Scientist: The chemical problem is a site that mixes exposed loop backbone, small hydrophobic patches and charges of both signs, all of which a binder has to accommodate at once. The target is an endonuclease from Lentzea, possibly just one domain of it, and the binder is a 67-residue miniprotein.

Target sequence: MTSAGFDAKFLGTAAGIPVLTEPGAADAVELDGSTTIDYTHFSLAMSKSRKFASWVAWNIDGGEMKALSRSNIPFVKDKRIPAEFQTGDELYRGNRLDRGHLARRADLCWGPKTEAQKANRDSFFFTNITPQMDDFNQSTKEGLWGRLENAVLADVDVDDLKVSVYGGPVFNADDRVFRGVAIPREFYKAIAFVVDGELRCSAFLLTQNIILAEALDLDEFRVFQVSLTELEKRVSLTFPAELHAADTASVQLLDETERKPLDSLADIRW

Starting binder: MRREFNFTPEELREVYKKIVEGLNKPNLSPEERVELYAQLEEFSEYLPDDIFAEVDRKTGKFKLVEV

In silico complex, binder last:
């Protein structure tokens, strides 16, 4: 079988892709009658107006990982999709915005070498990329946010070492516009896995503190563990019922302002 | 901004070997394992295309592969 894309049964039980809701559904790029665009080990949907993915879903096989070199792989637009609905070098060239993977390159490189190499190359399609500030956002890559997938694999006895991840930007109406592109400043991630035959899903929101517009004193990123129901209030997505039933943060808080950001990996409810 | 390390190719290979050896140690704490995974991922970006680390599913151990 040569099927590409996210495998909704990767974990041995159903853990499907999210469904776009309005206004996101009307704003989605279509390819061959579908809003789901498939790559090796991941799938995504694109926003026409924002020119970034609305969601990315990917599979991680921790038992078959290959730590491959990224050298000489160019970032490219996906020719299956109109170029005007993608953000490429016109944004990133000649400035300090970095090209950040939504589905992490290291997460995708598993399986037989040829397949892992294809996943490595596919991860560089601009459909899988969002801008992040140079040096300003470096702490997210080396901090809690960038380590969530490895944390679940290190801290939890995950069946078969298999994980499915969902992520993307939160599209805020007040996102700053640069070179005609509204730049996301918030991101979400949901991690699905199985422990002793039982599906679990843990969701997270990366948000900047009310940054006073000064990068130097406000490079405070806050990661919150949130329920999928809370996440759905921030994004035009509905997650499948099986993920809601598996939500590790389903206990309601009395007041959202009482929710504390995560200080360390040990604070996570898996 | 990328790291500014003056590693020779031989030095990079030795650092990578040490990371792989560390990942294979028994009784790693979750924190140690996460850190070593992060180092492995970071250093793989500097290596030539003809070397990589992979997991042996049977043993759960990492090994270095040269092409």

Colleague: All the structures and binding effects here are computed, not measured. The binder's second helix lies against the target's helical residues R147 to D155 and reaches R104 to A106. Its first strand runs along the target loop from G63 to L68, pairing backbone to backbone.

Scientist: Is it correct to say that Y16E+E41P+V55I outperforms the starting design, our first baseline?

Colleague: No, it is predicted to bind far worse, with no reliable pose. In the baseline, Y16 in the first helix hydrogen-bonds to the backbone of target A67, and V55 in the first strand rests on target G63. E41, in the second helix, forms a salt bridge with target R104 and a hydrogen bond with target N150. Proline can make neither and tends to break helices, so it is a plausible culprit, though three changes arrive together.

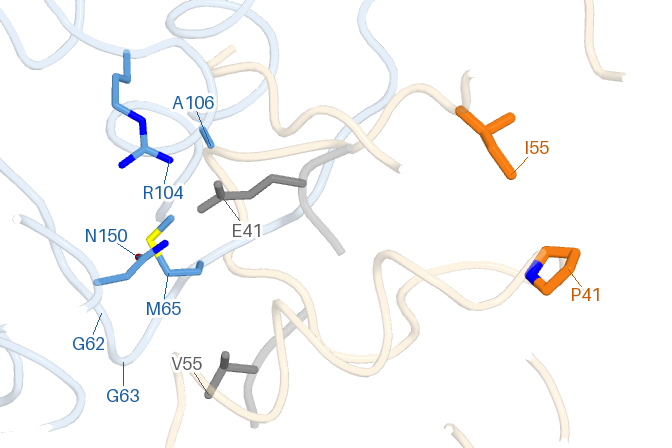
E41P and V55I laid onto the earlier pose near target G63, M65, R104 and N150, with old side chains gray, new ones orange and target residues blue. These views use one predicted model apiece and draw its polar contacts as dashes; the text counts only contacts that most of the models share.

Scientist: Say whether F52S raises binding.

Colleague: It doesn't; predicted binding falls sharply, and no convincing pose remains. F52, in the binder's first strand, packs against target K66, L68 and K113. The leucine and the long lysine stems offer a greasy surface that a small, polar serine probably cannot cover.

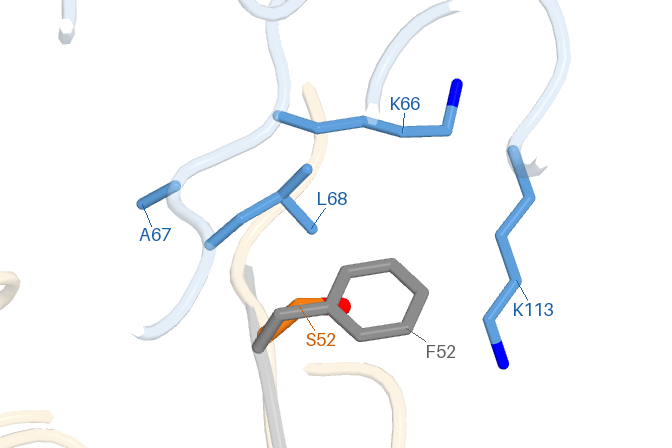
F52S beside target K66, L68 and K113.

Scientist: Does V55F leave binding intact?

Colleague: Yes, and it improves it in the prediction, so this becomes the baseline. Like valine, the phenylalanine touches target G63 and pairs with the backbone of target M65, but it also reaches target L161. That added hydrophobic contact may explain the gain. Nearby, binder R57 trades its salt bridge with target E64 for a hydrogen bond to the backbone of target D160.

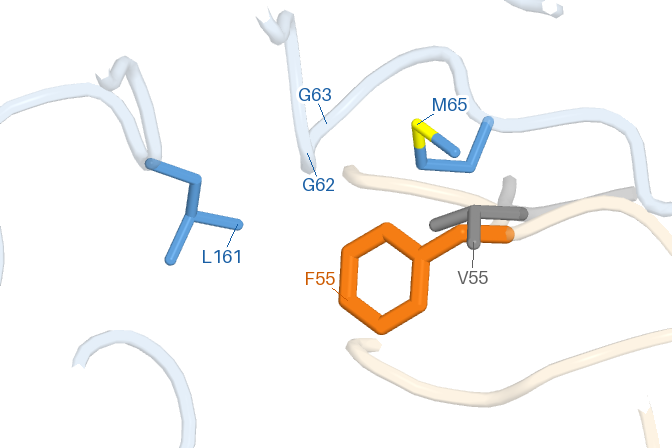
V55F with target G63, M65 and L161.

Scientist: Where does P30M+E31D+E35D land relative to the baseline?

Colleague: Below it, in predicted binding. All three sit early in the binder's second helix. P30 packs against target A154 and D155, whereas methionine meets target A151 instead. D35 keeps the salt bridge to target R147 and D31 adds another, but binder V34 loses target L265, and binder E41 swaps target R104 for R70 and R105. The extra charge pairing may not repay the disturbed packing.

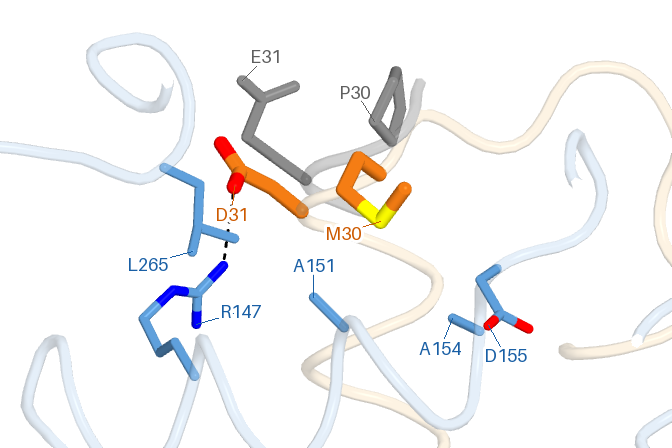
P30M and E31D near target R147, A151, A154 and D155.

Scientist: Is it correct that R2V+V34P+F52I beats the baseline?

Colleague: Incorrect; it is modelled as far weaker and finds no dependable pose. Replacing R2, near the binder's N-terminus, removes a positive charge close to target K141. However, V34 nestles against target R147, A151 and L265, and proline there could distort the second helix. Isoleucine also removes the ring at binder position 52. Either might account for the loss.

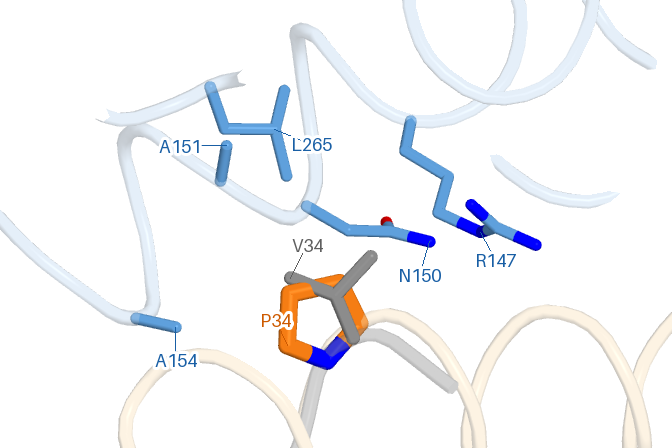
V34P among target R147, N150, A151 and L265.

Scientist: Say whether M1L+E41L+R57V strengthens binding.

Colleague: It doesn't; it lowers the expected affinity. The binder's terminal M1 only grazes target Q138, and leucine makes no lasting contact. L41 still packs against target A106 but cannot bond with target R104 or N150. In the loop after the first strand, V57 gives up arginine's salt bridge to target D61 and its hydrogen bond to target D160. Putting hydrocarbon opposite these polar partners is the likely cost.

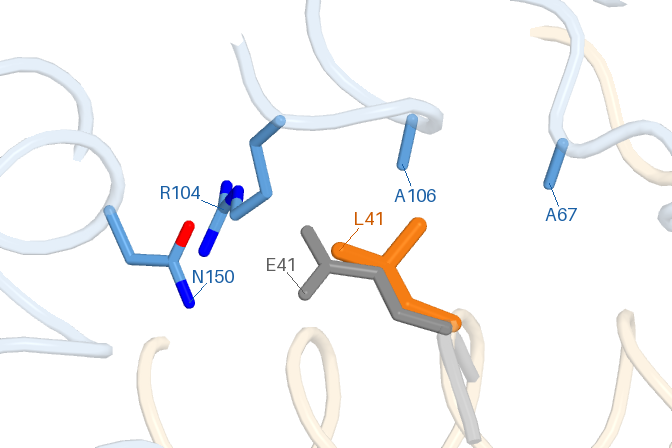
E41L near target R104, A106 and N150.

Scientist: Does binding survive Y37W+L40F+A53S?

Colleague: No, it is heavily impaired in the prediction. The changed residues keep their partners: in the second helix, W37 lies on target N150 and F40 on target A67, while S53 in the strand still pairs with that alanine's backbone. The losses come elsewhere, as binder Y16, P30 and V34 let go of target A67, A154 and A151, respectively. Bulkier side chains may shift the helix, but the contacts don't single out a cause.

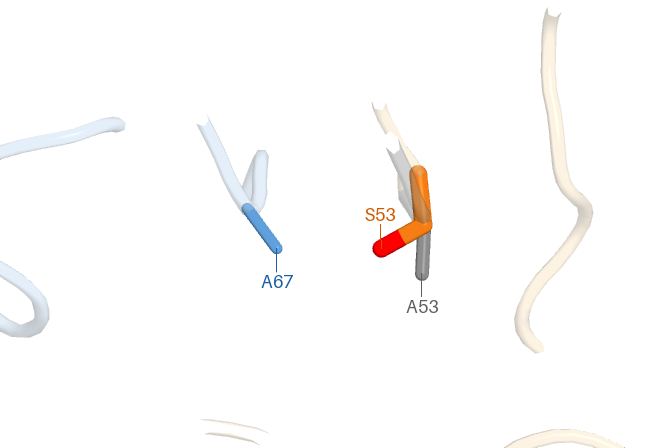
A53S beside target A67.

Scientist: Where does E41Y+S44Y+R57Q land?

Colleague: Far below the baseline, by prediction, and without a credible pose. The binder loses the charges that pair E41 with target R104 and R57 with target D61. It also puts a large ring in the second helix where little S44 sits against target A67. Lost charge pairing and crowding could both contribute.

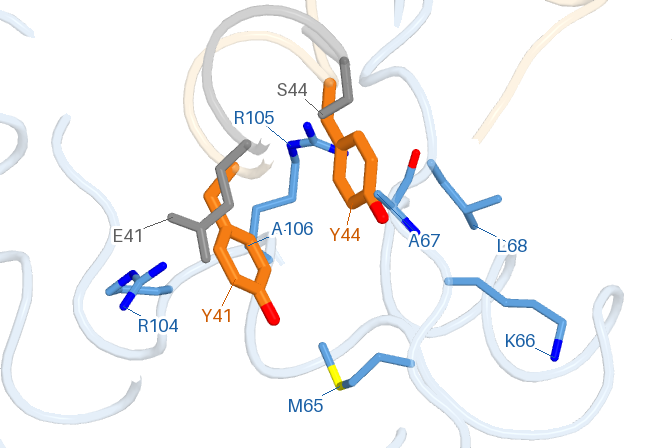
E41Y and S44Y laid onto the earlier pose near target A67, L68, R104 and R105.

Scientist: Would it be correct to say that E35Q outperforms the baseline?

Colleague: No, it is computed to underperform. Binder E35 forms a salt bridge with target R147, while glutamine, nearly the same size but neutral, holds no steady contact. Binder R57 also loses its bond to target D160, though D49 picks up one to target S71. As a single change, this step suggests that the negative charge at 35 matters.

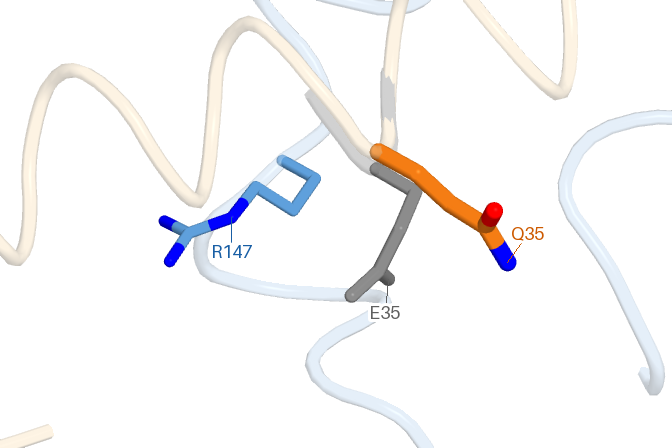
E35Q and target R147.

Scientist: Say whether E42D raises binding.

Colleague: It doesn't; predicted binding drops. E42, in the binder's second helix, only brushes target K141. The shorter aspartate packs against target Q138 to T140 and hydrogen-bonds with S139 and T140. Meanwhile, binder E41 loses target R104, A106 and N150, pairing with R105 instead. The new contacts seem to come at the expense of more valuable ones.

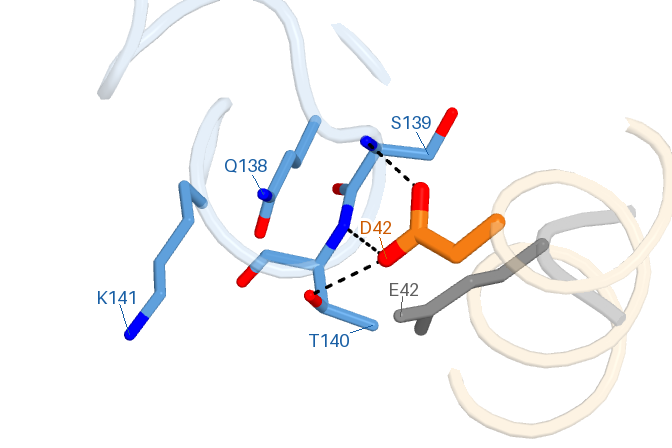
E42D with target Q138, S139, T140 and K141.

Scientist: Does Y37E+F62W+V67E leave binding intact?

Colleague: Yes, and the predicted affinity improves, so all three changes enter the baseline. Binder Y37 rests on target N150, whereas glutamate accepts a hydrogen bond from that amide. In the second strand, tryptophan reaches target M65, where F62 has no stable contact. At the C-terminus, V67 hardly meets target K113, but glutamate forms a salt bridge with it. Each suits its partner, though none can be credited alone, and binder F55 slips off target L161.

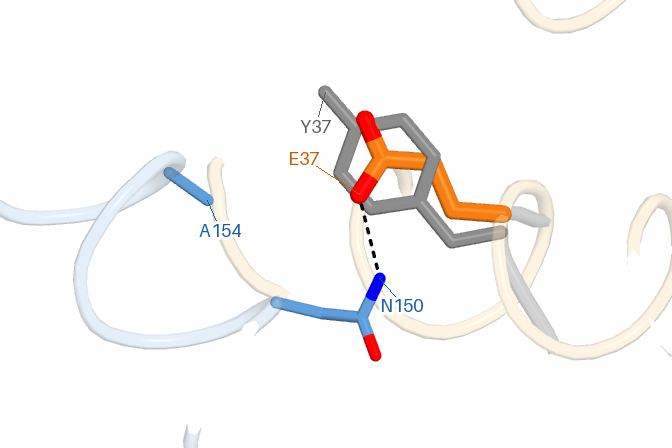
Y37E near target N150 and A154.

Scientist: Where does E42N+S44M+R57S fall relative to that baseline?

Colleague: Far below it in modelled binding. Binder position 42 has no steady partner before or after. M44 packs against target A67 and L68 but loses serine's hydrogen bond to the L68 backbone. S57 still touches target G63 but cannot keep arginine's salt bridge, here with target E64. Binder E41 and D49 also lose hydrogen bonds to target N150 and S71. These polar losses may outweigh the added packing.

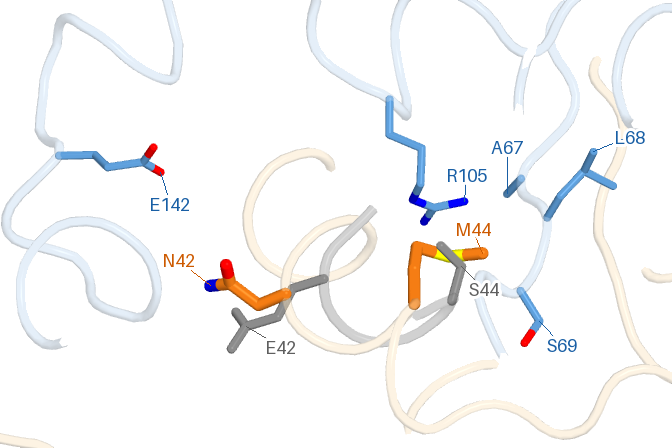
S44M and E42N near target A67, L68, R105 and E142.

Scientist: Is it correct that Y16L+L47A+F52W outperforms the baseline?

Colleague: Correct, as predicted, and it becomes the new baseline. Binder L16 gives up tyrosine's hydrogen bond to target A67, so that bond appears dispensable here. In the loop after the second helix, A47 keeps the backbone bond to target S69. W52 presents a larger ring to the same target K66, L68 and K113. Binder E45 now bonds to target S69 and R70, including a salt bridge with the arginine, while S44 loses its bond to target L68. The ring and the new E45 contacts may both help, but the changes aren't separated.

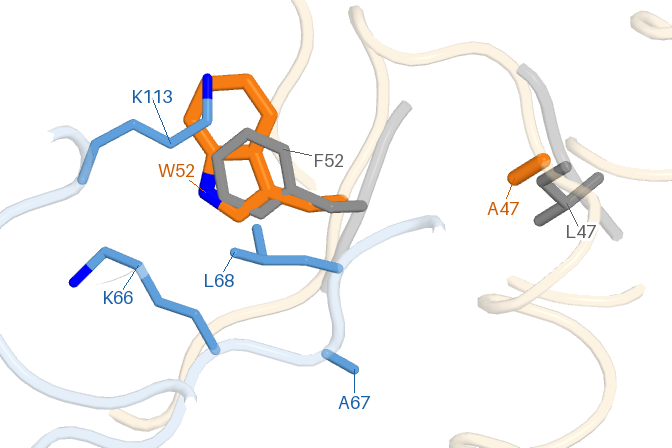
F52W and L47A near target K66, A67, L68 and K113.

Scientist: Say whether R2M raises binding.

Colleague: It doesn't; predicted binding is about flat, and the baseline stays. Neither arginine nor methionine at this end of the binder stays in contact with the target, which probably explains the indifference.

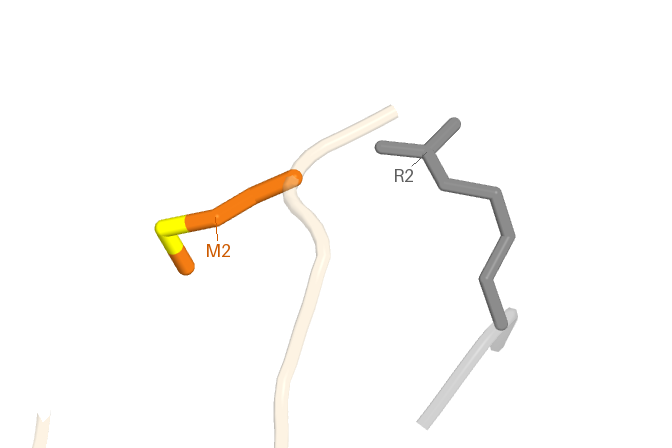
R2M, with the old binder laid onto the new pose and no target residue close enough to draw.

Scientist: Does A38T+S44M+A47V leave binding intact?

Colleague: Yes, essentially untouched in the prediction, so these changes aren't kept. In the second helix, T38 only skims the target around R147, much as alanine does. M44 extends its packing from target A67 to L68 and S69, and V47 adds a backbone bond to target S71. Against that, binder E37 loses its hydrogen bond to target N150, and E45 its backbone bonds to target S69 and R70. Gains and losses may cancel. Methionine at 44 is evidently tolerable in this setting, so it can't simply be blamed for the earlier drop.

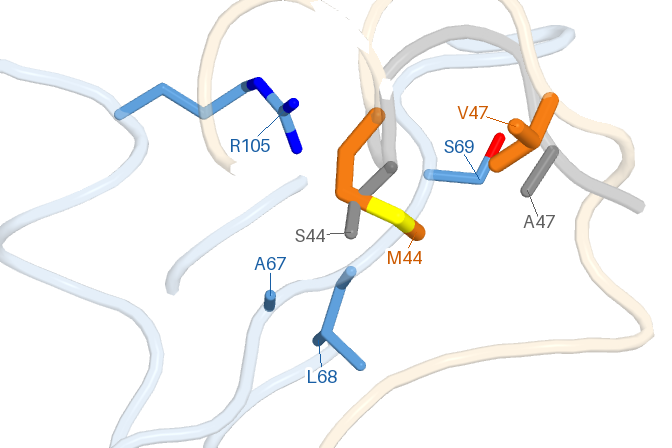
S44M and A47V near target A67, L68, S69 and R105.

Scientist: Which design comes out best overall?

Colleague: The one carrying Y16L+Y37E+L47A+F52W+V55F+F62W+V67E. It is predicted to bind far better than the start, with a confidently modelled interface in which binder F55 again touches target L161.

Final binder: MRREFNFTPEELREVLKKIVEGLNKPNLSPEERVELEAQLEEFSEYAPDDIWAEFDRKTGKWKLVEE

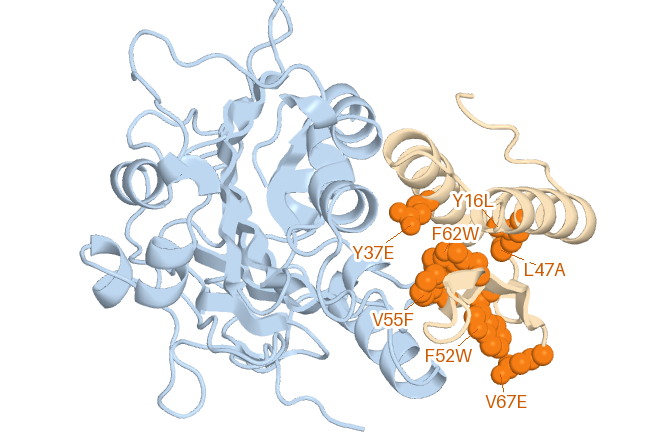
The whole final complex, with the target pale blue, the binder pale orange and side chains that differ from the start as orange spheres.

Scientist: So what does this target want from a binder?

Colleague: The predictions favor a strand paired with the backbone of target M65 and A67, carrying aromatic side chains at binder position 52, against target K66, L68 and K113, and at 55, toward target G63 and L161. Along the second helix, they favor compact P30 and V34 on the target's hydrophobic patch, an acid at 35 for target R147, and E41 placed between target R104 and N150. Single changes support the choices at 35, 52 and 55 most directly.

With less certainty, they favor binder E37 for target N150, E45 for target R70, E67 for target K113, W62 on target M65, and R57 facing the acidic residues around target D61. They disfavor a small polar residue at 52, neutralizing 35 and shortening E42 to aspartate. From the combined changes, they also argue against prolines within the second helix, larger rings at 37 and 40 together, and added contacts that displace the existing polar ones.